A surface that mixes leucine, valine and methionine with arginines and exposed backbone poses a chemical problem: a binder has to cover the greasy parts without burying polar groups that have no partner. Here that surface belongs to an SCP2 domain-containing protein from Rugosimonospora, and the binder is an 87-residue helical minibinder. All structures and binding outcomes below are computed by a model, not measured.

Target sequence: MPDPTVELFDRLARRGHDPFLEQVRGTVRFDLATDAEILYWSVTIDRGNVRVSRDEGDADCIVHTTKARFDRVATGSANAMAMLLRAEMIVHGDVQLLVMLERLLPGPPGARGPQLALGLR

Starting binder: MLKELFEEAIRVVDDDDSFNAFATEFVKKMQEMTKNGEVDEDGFEIAIDLYSIIDYRIGYQNTKDEEDKERFLRLIEERIEIIRKRL

The predicted pose of the binder on its target:
């Protein structure tokens, strides 16, 4: 079975240039806990381009959750911001970066809100 | 507590730096209140609506498209009025 987290980050890395992201700069790191270890995925946004790495590095925004919870985000089964507000994912740092990055994540089923309206573009 | 967060959002909605700081504080406060059992499902639904203002305002400050800017401003005003009636 494909790993939905890997597939999500591969899709992000393949986006190419996105004009909507041209004025955003920074790195969001996702720390995904498993039974054995913490997995790191860093997403860097720079001048409309998205890069993904797996190394633990400095970040402007760090999101802590479990791998299992993040798999639900990666498949579109859960909305990332709703999980943040419910404290199922914990954020430290610049939320502006996460808000802009969240626009690139799959749309959540049954969610009500502005991301669904904008995501239909 | 949500009313106070909403009023702060309105107070800072016109300044990029102040609003970015508010967005970070809003998420932190919501996570604290949720962990403390202080948010029921109605409160969570209001918080999602309030997050929509954050989403639109941060989109507004980061887009170069003038039609998107106008759309974001309209959506912000509409959402403010909806939340005001619920609080």
């Amino acid at each position: 079975m494909p790993d939905p987290t890997v597939e999500l980050f591969d899709r992000l890395a393949r986006r190419g240039h996105d004009p909507f992201l041209e004025q955003v700069r920074g790195t969001v790191r996702f720390d995904l806990a498993t039974d054995a270890e913490i997995l790191y995925w860093s997403v860097t946004i720079d001048r409309g381009n998205v890069r993904v790495s797996r190394d633990e590095g400095d970040a402007d925004c760090i999101v802590h959750t479990t791998k299992a919870r993040f798999d639900r985000v990666a498949t579109g089964s859960a909305n990332a911001m709703a999980m943040l507000l419910r404290a199922e994912m914990i954020v430290h740092g610049d939320v502006q970066l996460l808000v802009m990055l969240e626009r690139l994540l799959p749309g959540p089923p049954g969610a009500r809100g502005p991301q669904l309206a904008l995501g239909l573009r | 507590m949500l009313k106070e967060l909403f009023e702060e959002a309105i107070r800072v909605v016109d300044d990029d730096d102040s609003f970015n700081a508010f967005a970070t504080e809003f998420v932190k406060k919501m996570q604290e209140m949720t962990k403390n059992g202080e948010v029921d499902e109605d409160g969570f639904e209001i918080a999602i609506d309030l997050y929509s203002i954050i989403d639109y305002r941060i989109g507004y400050q980061n887009t170069k498209d003038e039609e998107d800017k106008e759309r974001f401003l309209r959506l912000i005003e509409e959402r403010i009025e909806i939340i005001r009636k619920r609080l």

The binder's helix 2 lies along the target's Leu84 to Val95, helix 3 runs from Arg86 toward Met100, and helix 4 approaches the C-terminal stretch. Every edit is in the binder, and the contacts listed for it are target residues.

## Variant 1: E41D, Y56W, N62D

In the starting binder, Glu41 forms a salt bridge with Arg86, Tyr56 rests on Leu118, and Asn62 touches Val24 and Met100. With all three replaced, predicted affinity falls sharply. The binder shifts, Asp41 hardly reaches Arg86, Asp62 has no stable partner, and Trp56 lies along Ala111 to Pro114. The new ring contacts apparently cannot make up for what the move costs.

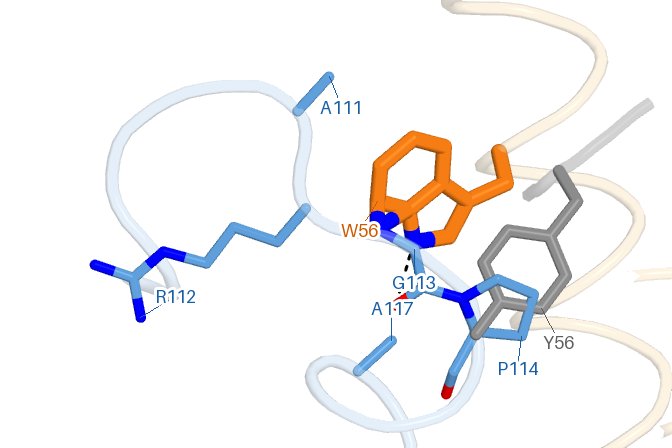
Y56W near target Ala111 to Pro114 and Ala117, with the old binder laid onto the new pose; the old side chain is gray, the new one orange and the target's residues blue. The close-ups each come from a single predicted structure, whose polar contacts are dashed; only those that persist from model to model count as bonds in the text.

## Variant 2: F44L, D68E, F72A

Binder Phe44 covers Ala82, Leu85 and Arg86, Asp68 pairs with Arg121, and Phe72 meets Phe20. Computed binding goes down. Leu44 gives up Ala82, Glu68 loses the salt bridge, and Ala72 makes no lasting contact. Trading two aromatic rings for smaller groups probably leaves too little surface covered.

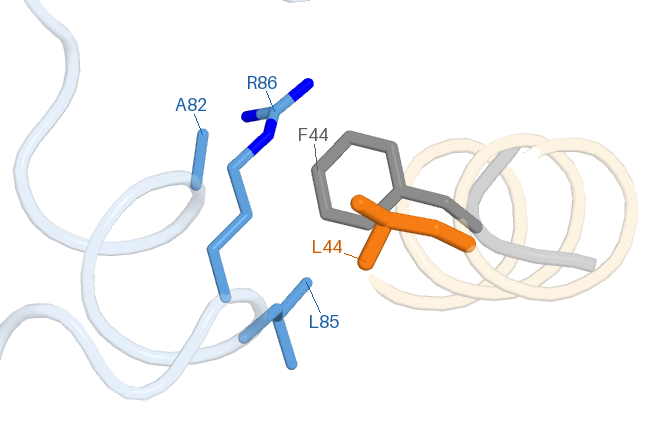
F44L beside target Ala82, Leu85 and Arg86.

## Variant 3: S52A, K64G

The binder's Ser52 sits against Pro114, while its loop residue Lys64 pairs with Glu22 and touches Gln23. This variant is a poorer predicted binder. Ala52 still meets Pro114, but Gly64 holds nothing, and neighboring Thr63 leaves the target's Phe20. The lost salt bridge and a looser loop are plausible causes.

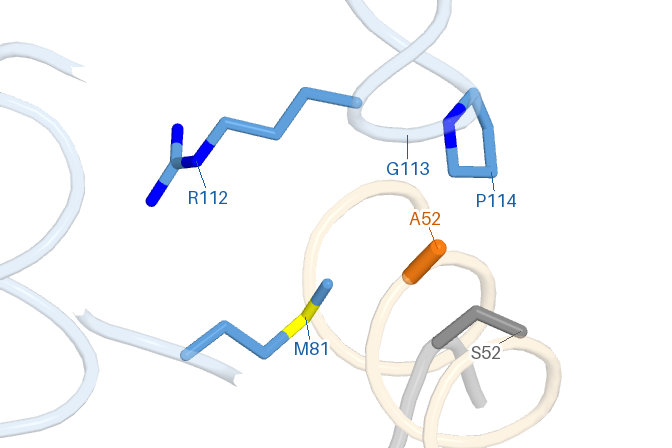
S52A with target Met81 and Arg112 to Pro114.

## Variant 4: D55E, D68E, F72Y

Binder Asp55 makes a salt bridge and a backbone hydrogen bond with Arg103; Asp68 and Phe72 meet Arg121 and Phe20 as before. Predicted affinity is essentially unchanged, and the starting sequence remains the working design. Glu55 lies on Val99 and Pro114, close to the like charge of Glu102, and Tyr72 reaches Pro114 and Leu118. Both original salt bridges go, perhaps offset by this packing and a new bridge from binder Asp49 to target Arg112.

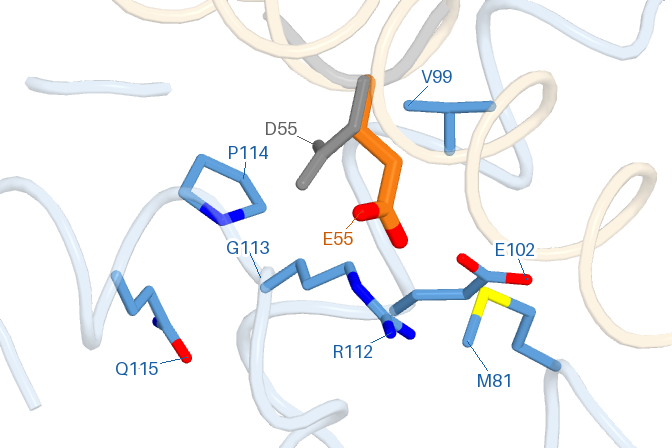
D55E among target Val99, Glu102 and Pro114.

## Variant 5: N20H, F26Y, V27K

On binder helix 2, Asn20 touches Gln96, Phe26 rests on Leu85, and Val27 sits against Val91 and Val95. The result is a large predicted loss. The model cannot place the binder reliably, so there are no new contacts to read. A lysine charge forced against two valines is the likeliest culprit, though it is not tested alone.

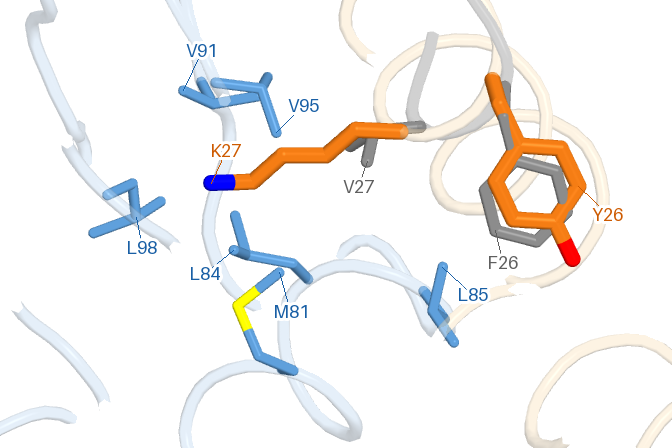
V27K and F26Y laid onto the earlier design's pose, near target Leu84, Leu85, Val91 and Val95.

## Variant 6: Y56H, N62V, T63V

Binder Tyr56 contacts Leu118, Asn62 contacts Val24 and Met100, and Thr63 contacts Phe20. Computed binding goes down steeply. The binder moves, His56 settles on Pro114, and neither new valine finds a steady partner. As in variant 1, changing positions 56 and 62 together dislodges the pose, suggesting that at least one helps set it.

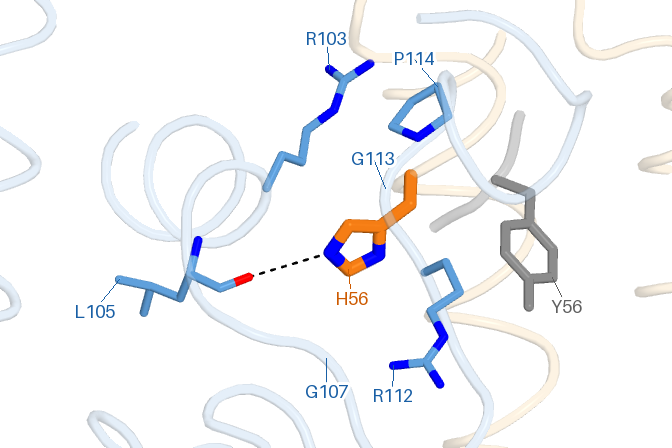
Y56H near target Arg112 to Pro114, with the old binder laid onto the new pose.

## Variant 7: T34V, D55S, G59A

Binder Thr34 hydrogen-bonds to the Leu85 backbone and touches Arg86 and Ala87. Asp55 pairs with Arg103, and Gly59 only grazes Phe20 and Arg103. Predicted affinity rises, and this becomes the working design. Val34 keeps the packing without the hydrogen bond, Ser55 makes little contact, and Ala59 meets Pro114. Binder Tyr51 also gains a hydrogen bond to target Glu102. Removing an acid near Glu102 may help, as may alanine's preference for helices, but the credit cannot be divided.

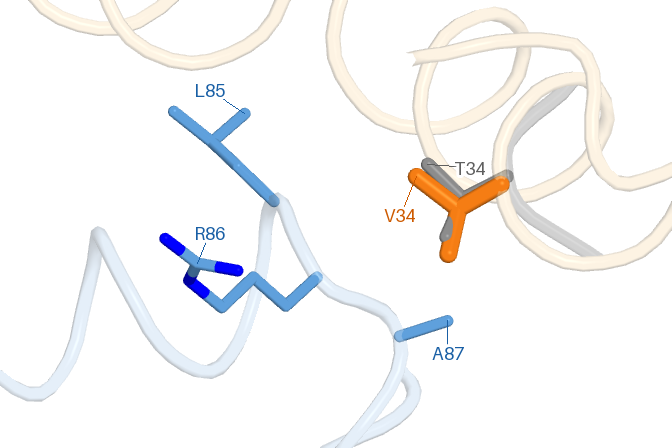
T34V beside target Leu85, Arg86 and Ala87.

## Variant 8: N20D, F26I, Q61T

In the new working design, Asn20 touches Gln96, Phe26 lies on Leu85, and Gln61 brushes Gln96. The variant is far inferior by the score. Asp20 gains a hydrogen bond to Gln96, but Ile26 loses Leu85, Thr61 contributes little, and other helix 2 contacts slip. An exposed hydrogen bond is probably a poor exchange for that packing.

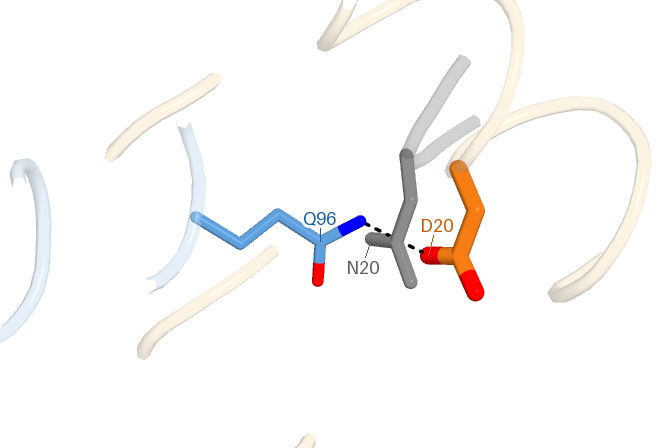
N20D next to target Gln96.

## Variant 9: N20Y, V27T

Binder Asn20 again starts on Gln96, and Val27 nestles among Leu84, Val91 and Val95. Predicted affinity falls a long way. Tyr20 spreads over Asp94 and Gln96, while Thr27 keeps only Leu84. Threonine has nearly valine's shape, so its hydroxyl may be unwelcome in this greasy spot. However, every variant that replaces Asn20 also fares badly, so that edit may share the blame.

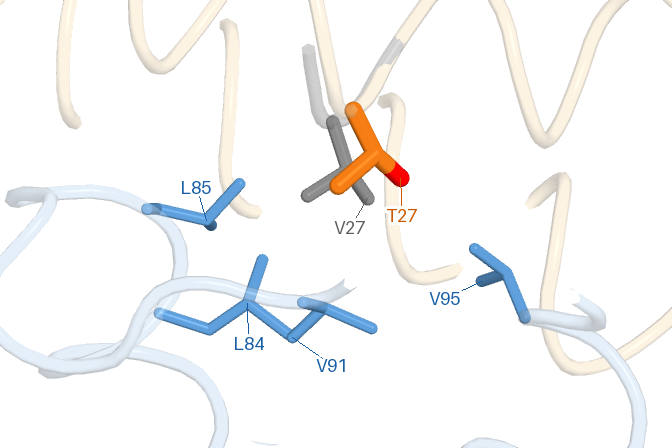
V27T among target Leu84, Leu85, Val91 and Val95.

## Variant 10: V27E, Q31L, I48M

Besides Val27 on its hydrophobic patch, this changes binder Ile48, which touches Ala82, and Gln31, which hydrogen-bonds to the backbone of Leu84 and Met89 and lies against Ala87 and Ile90. The variant is a much poorer predicted binder, with no trustworthy placement on the target. The chemistry looks reversed: a charge faces hydrocarbon, while a leucine faces backbone groups it cannot bond with.

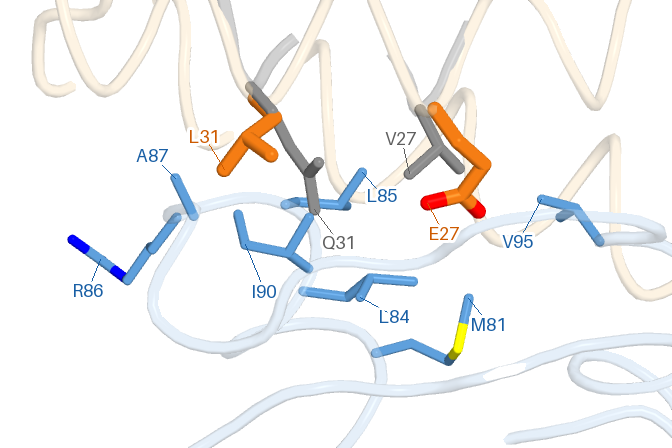
V27E and Q31L laid onto the earlier design's pose, near target Leu84 to Ala87, Ile90 and Val95.

## Variant 11: M30V, V34S

Binder Met30 rests on Leu85, and Val34 on Arg86 and Ala87. Computed binding goes up, and both edits enter the working design. Val30 still meets Leu85, and Ser34 restores the hydrogen bond to its backbone. That bond may help, as may a less flexible side chain at 30. Since variant 7 improved while losing the same bond, it is unlikely to be essential.

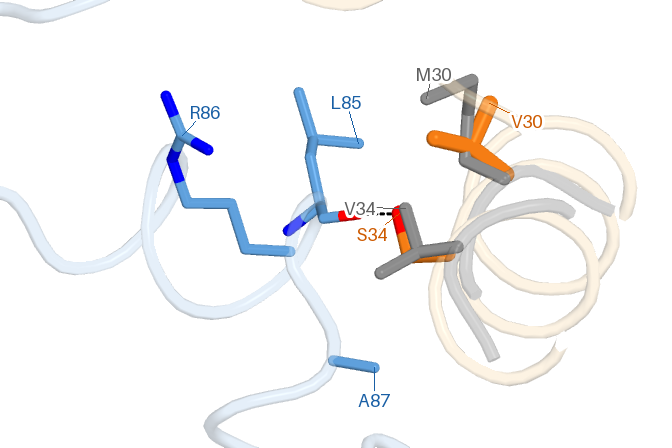
V34S and M30V beside target Leu85, Arg86 and Ala87.

## Variant 12: I48E, I58F, F72Y

By now binder Ile48 only skims Leu85, Gly110 and Ala111. Ile58 lies on Gln96, Val99 and Met100, and Phe72 on Pro114. The result is a predicted gain, and all three edits are carried forward. Glu48 lays its side chain against Met81, Leu85 and Arg112 and forms a salt bridge with Arg86, a sensible fit for a greasy patch flanked by arginines. Phe58 presents a larger face to the same partners, and Tyr72 moves to Leu118. F72Y also appeared in the neutral variant 4, which tentatively points to the other two edits.

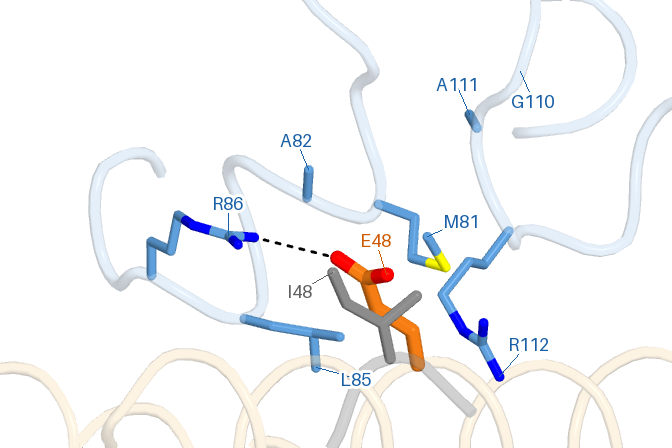
I48E among target Met81, Leu85, Arg86 and Arg112.

## Variant 13: V27L, S34T, Q61Y

Binder Val27 contacts Val91 and Val95, Ser34 bonds to the Leu85 backbone and touches Arg86, and Gln61 hardly meets Gln96. Computed binding holds about level, so the working design stands. Leu27 lies on Leu84 and Val95, Thr34 keeps the hydrogen bond, and Tyr61 stays peripheral. Unlike the polar replacements, leucine seems tolerated at 27, presumably because it keeps the patch nonpolar.

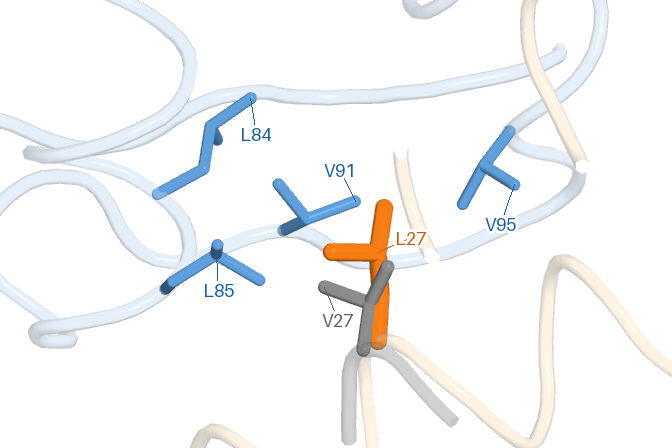
V27L among target Leu84, Leu85, Val91 and Val95.

## Variant 14: A23M, E45W, R71W

Binder Ala23 lightly touches Val95, Glu45 lies against Arg112, and Arg71 hydrogen-bonds to the Ala117 backbone. Enlarging all three brings a large predicted loss. Met23 reaches Gln96 and Val99, Trp45 stays on Arg112, and Trp71 touches Ala117 without the bond. Binder Thr24 and Gln31 lose their backbone bonds to target Val95 and Val91, so the added bulk may be prying helix 2 away.

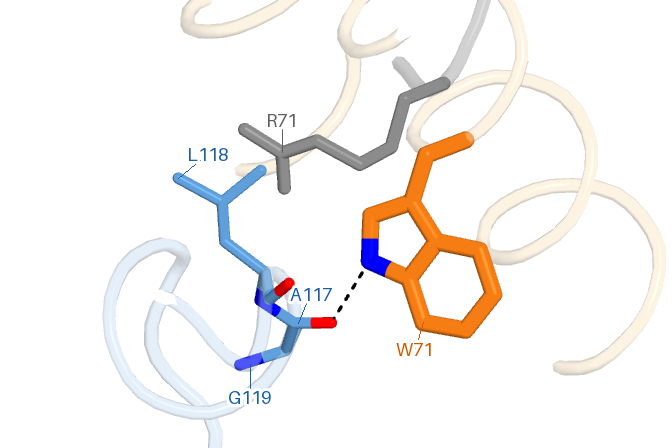
R71W beside target Ala117, Leu118 and Gly119.

## Variant 15: F44W, E48Q, R79L

Binder Phe44 covers Leu85 and Arg86, Glu48 bridges to Arg86 while touching Met81, Leu85 and Arg112, and Arg79 bonds to the Arg112 backbone. Predicted affinity falls. Trp44 finds no additional partner, and Gln48 and Leu79 make only glancing contact. Glutamine is about the size of glutamate, so its retreat suggests that the charge matters, although the other edits cloud the comparison.

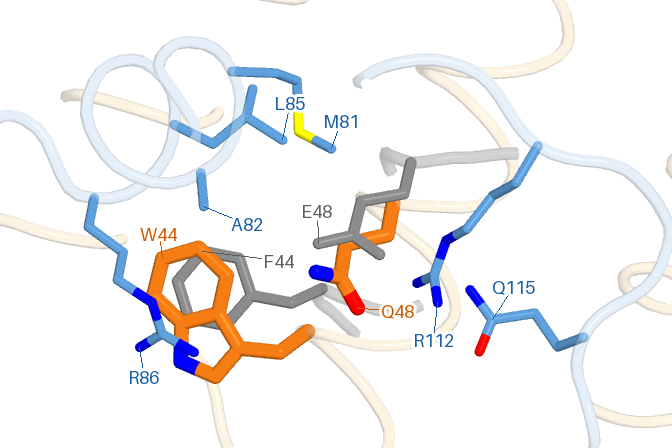
E48Q and F44W near target Met81, Leu85, Arg86 and Arg112.

## Variant 16: Y51W, I82E

Binder Tyr51 sits among Met81, Val99 and Pro114, while Ile82 barely reaches Arg112. The variant is inferior by the score. Glu82 finds no partner. Trp51 leaves Pro114 but adds Leu84, Val95 and a hydrogen bond to Glu102. Meanwhile binder Thr24 loses target Val95, and Gln31 its bond to Val91, as though the larger ring crowds helix 2.

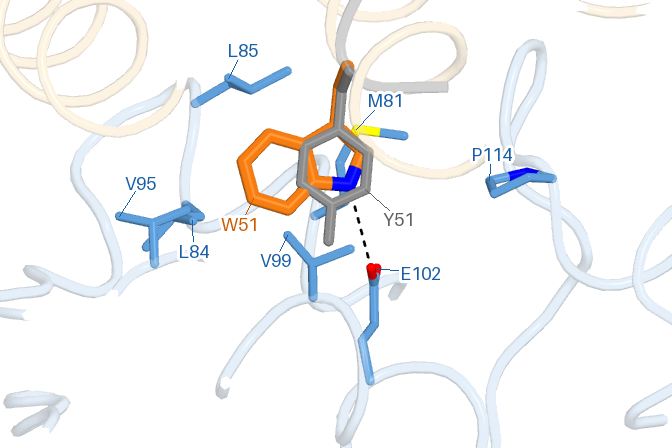
Y51W among target Met81, Leu84, Val95, Val99 and Glu102.

## Variant 17: Q31N, Y51W

Binder Gln31 bonds to the backbone of Leu84, Met89 and Val91 and touches Ala87 and Ile90; Tyr51 again starts on Met81, Val99 and Pro114. Computed binding goes down. The shorter Asn31 retains only the Leu84 bond and the Ala87 contact. Trp51 sits as in variant 16, and binder Thr24 again loses target Val95, which strengthens the suspicion that the indole displaces it.

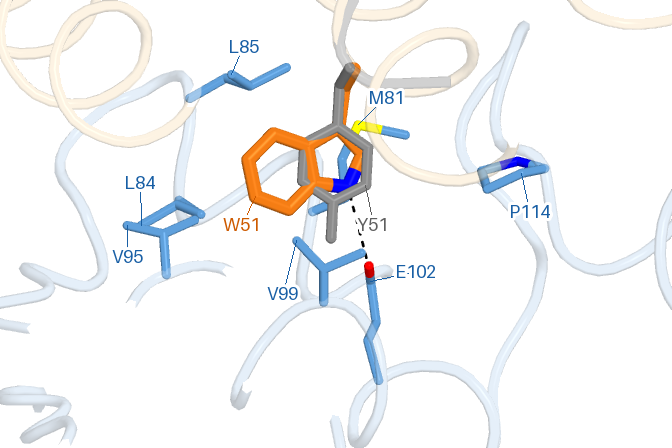
Y51W with target Met81, Leu84, Val95, Val99 and Glu102.

## What the target wants

The best design is variant 12, a far better predicted binder than the start, with a confidently modelled interface. It carries M30V, T34S, I48E, D55S, I58F, G59A and F72Y.

Final binder: MLKELFEEAIRVVDDDDSFNAFATEFVKKVQEMSKNGEVDEDGFEIAEDLYSIISYRFAYQNTKDEEDKERYLRLIEERIEIIRKRL

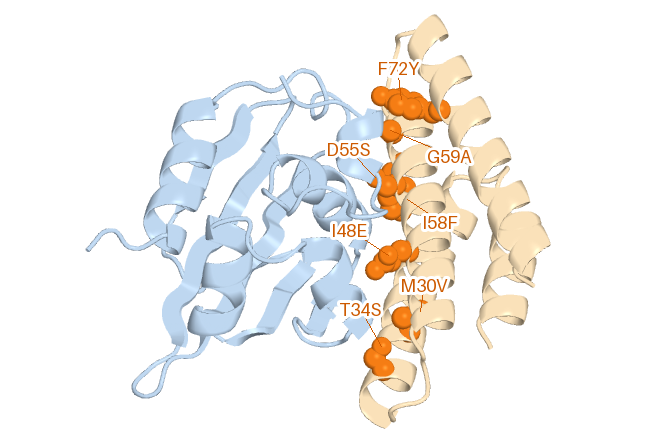
The final complex, with the target pale blue, the binder pale orange and side chains that differ from the start as orange spheres.

Because the edits came in groups, these preferences are inferences. On binder helix 2, the predictions favor valine or leucine at 27 against the target's Val95 patch, with Phe26 and Val30 covering target Leu85. Polar binder groups belong where target backbone is exposed: Thr24 at Val95, the full reach of Gln31 at Leu84, Met89 and Val91, and serine or threonine at 34 beside Leu85.

On helix 3, they favor phenylalanine at 44 over target Leu85 and Arg86, glutamate at 48 between Arg86 and Arg112, tyrosine at 51 on Met81 and Val99, and phenylalanine at 58 on Val99 and Met100. Small, uncharged residues suit 55 and 59. Binder Tyr56 and Asn62 are best kept, as are Arg71 and Arg79, which bond to the backbone of target Ala117 and Arg112.

The predictions disfavor a polar or charged residue at 27, a shorter or nonpolar one at 31, tryptophan at 51, and any added bulk that gains local contacts while costing helix 2 its hydrogen bonds to the target's backbone.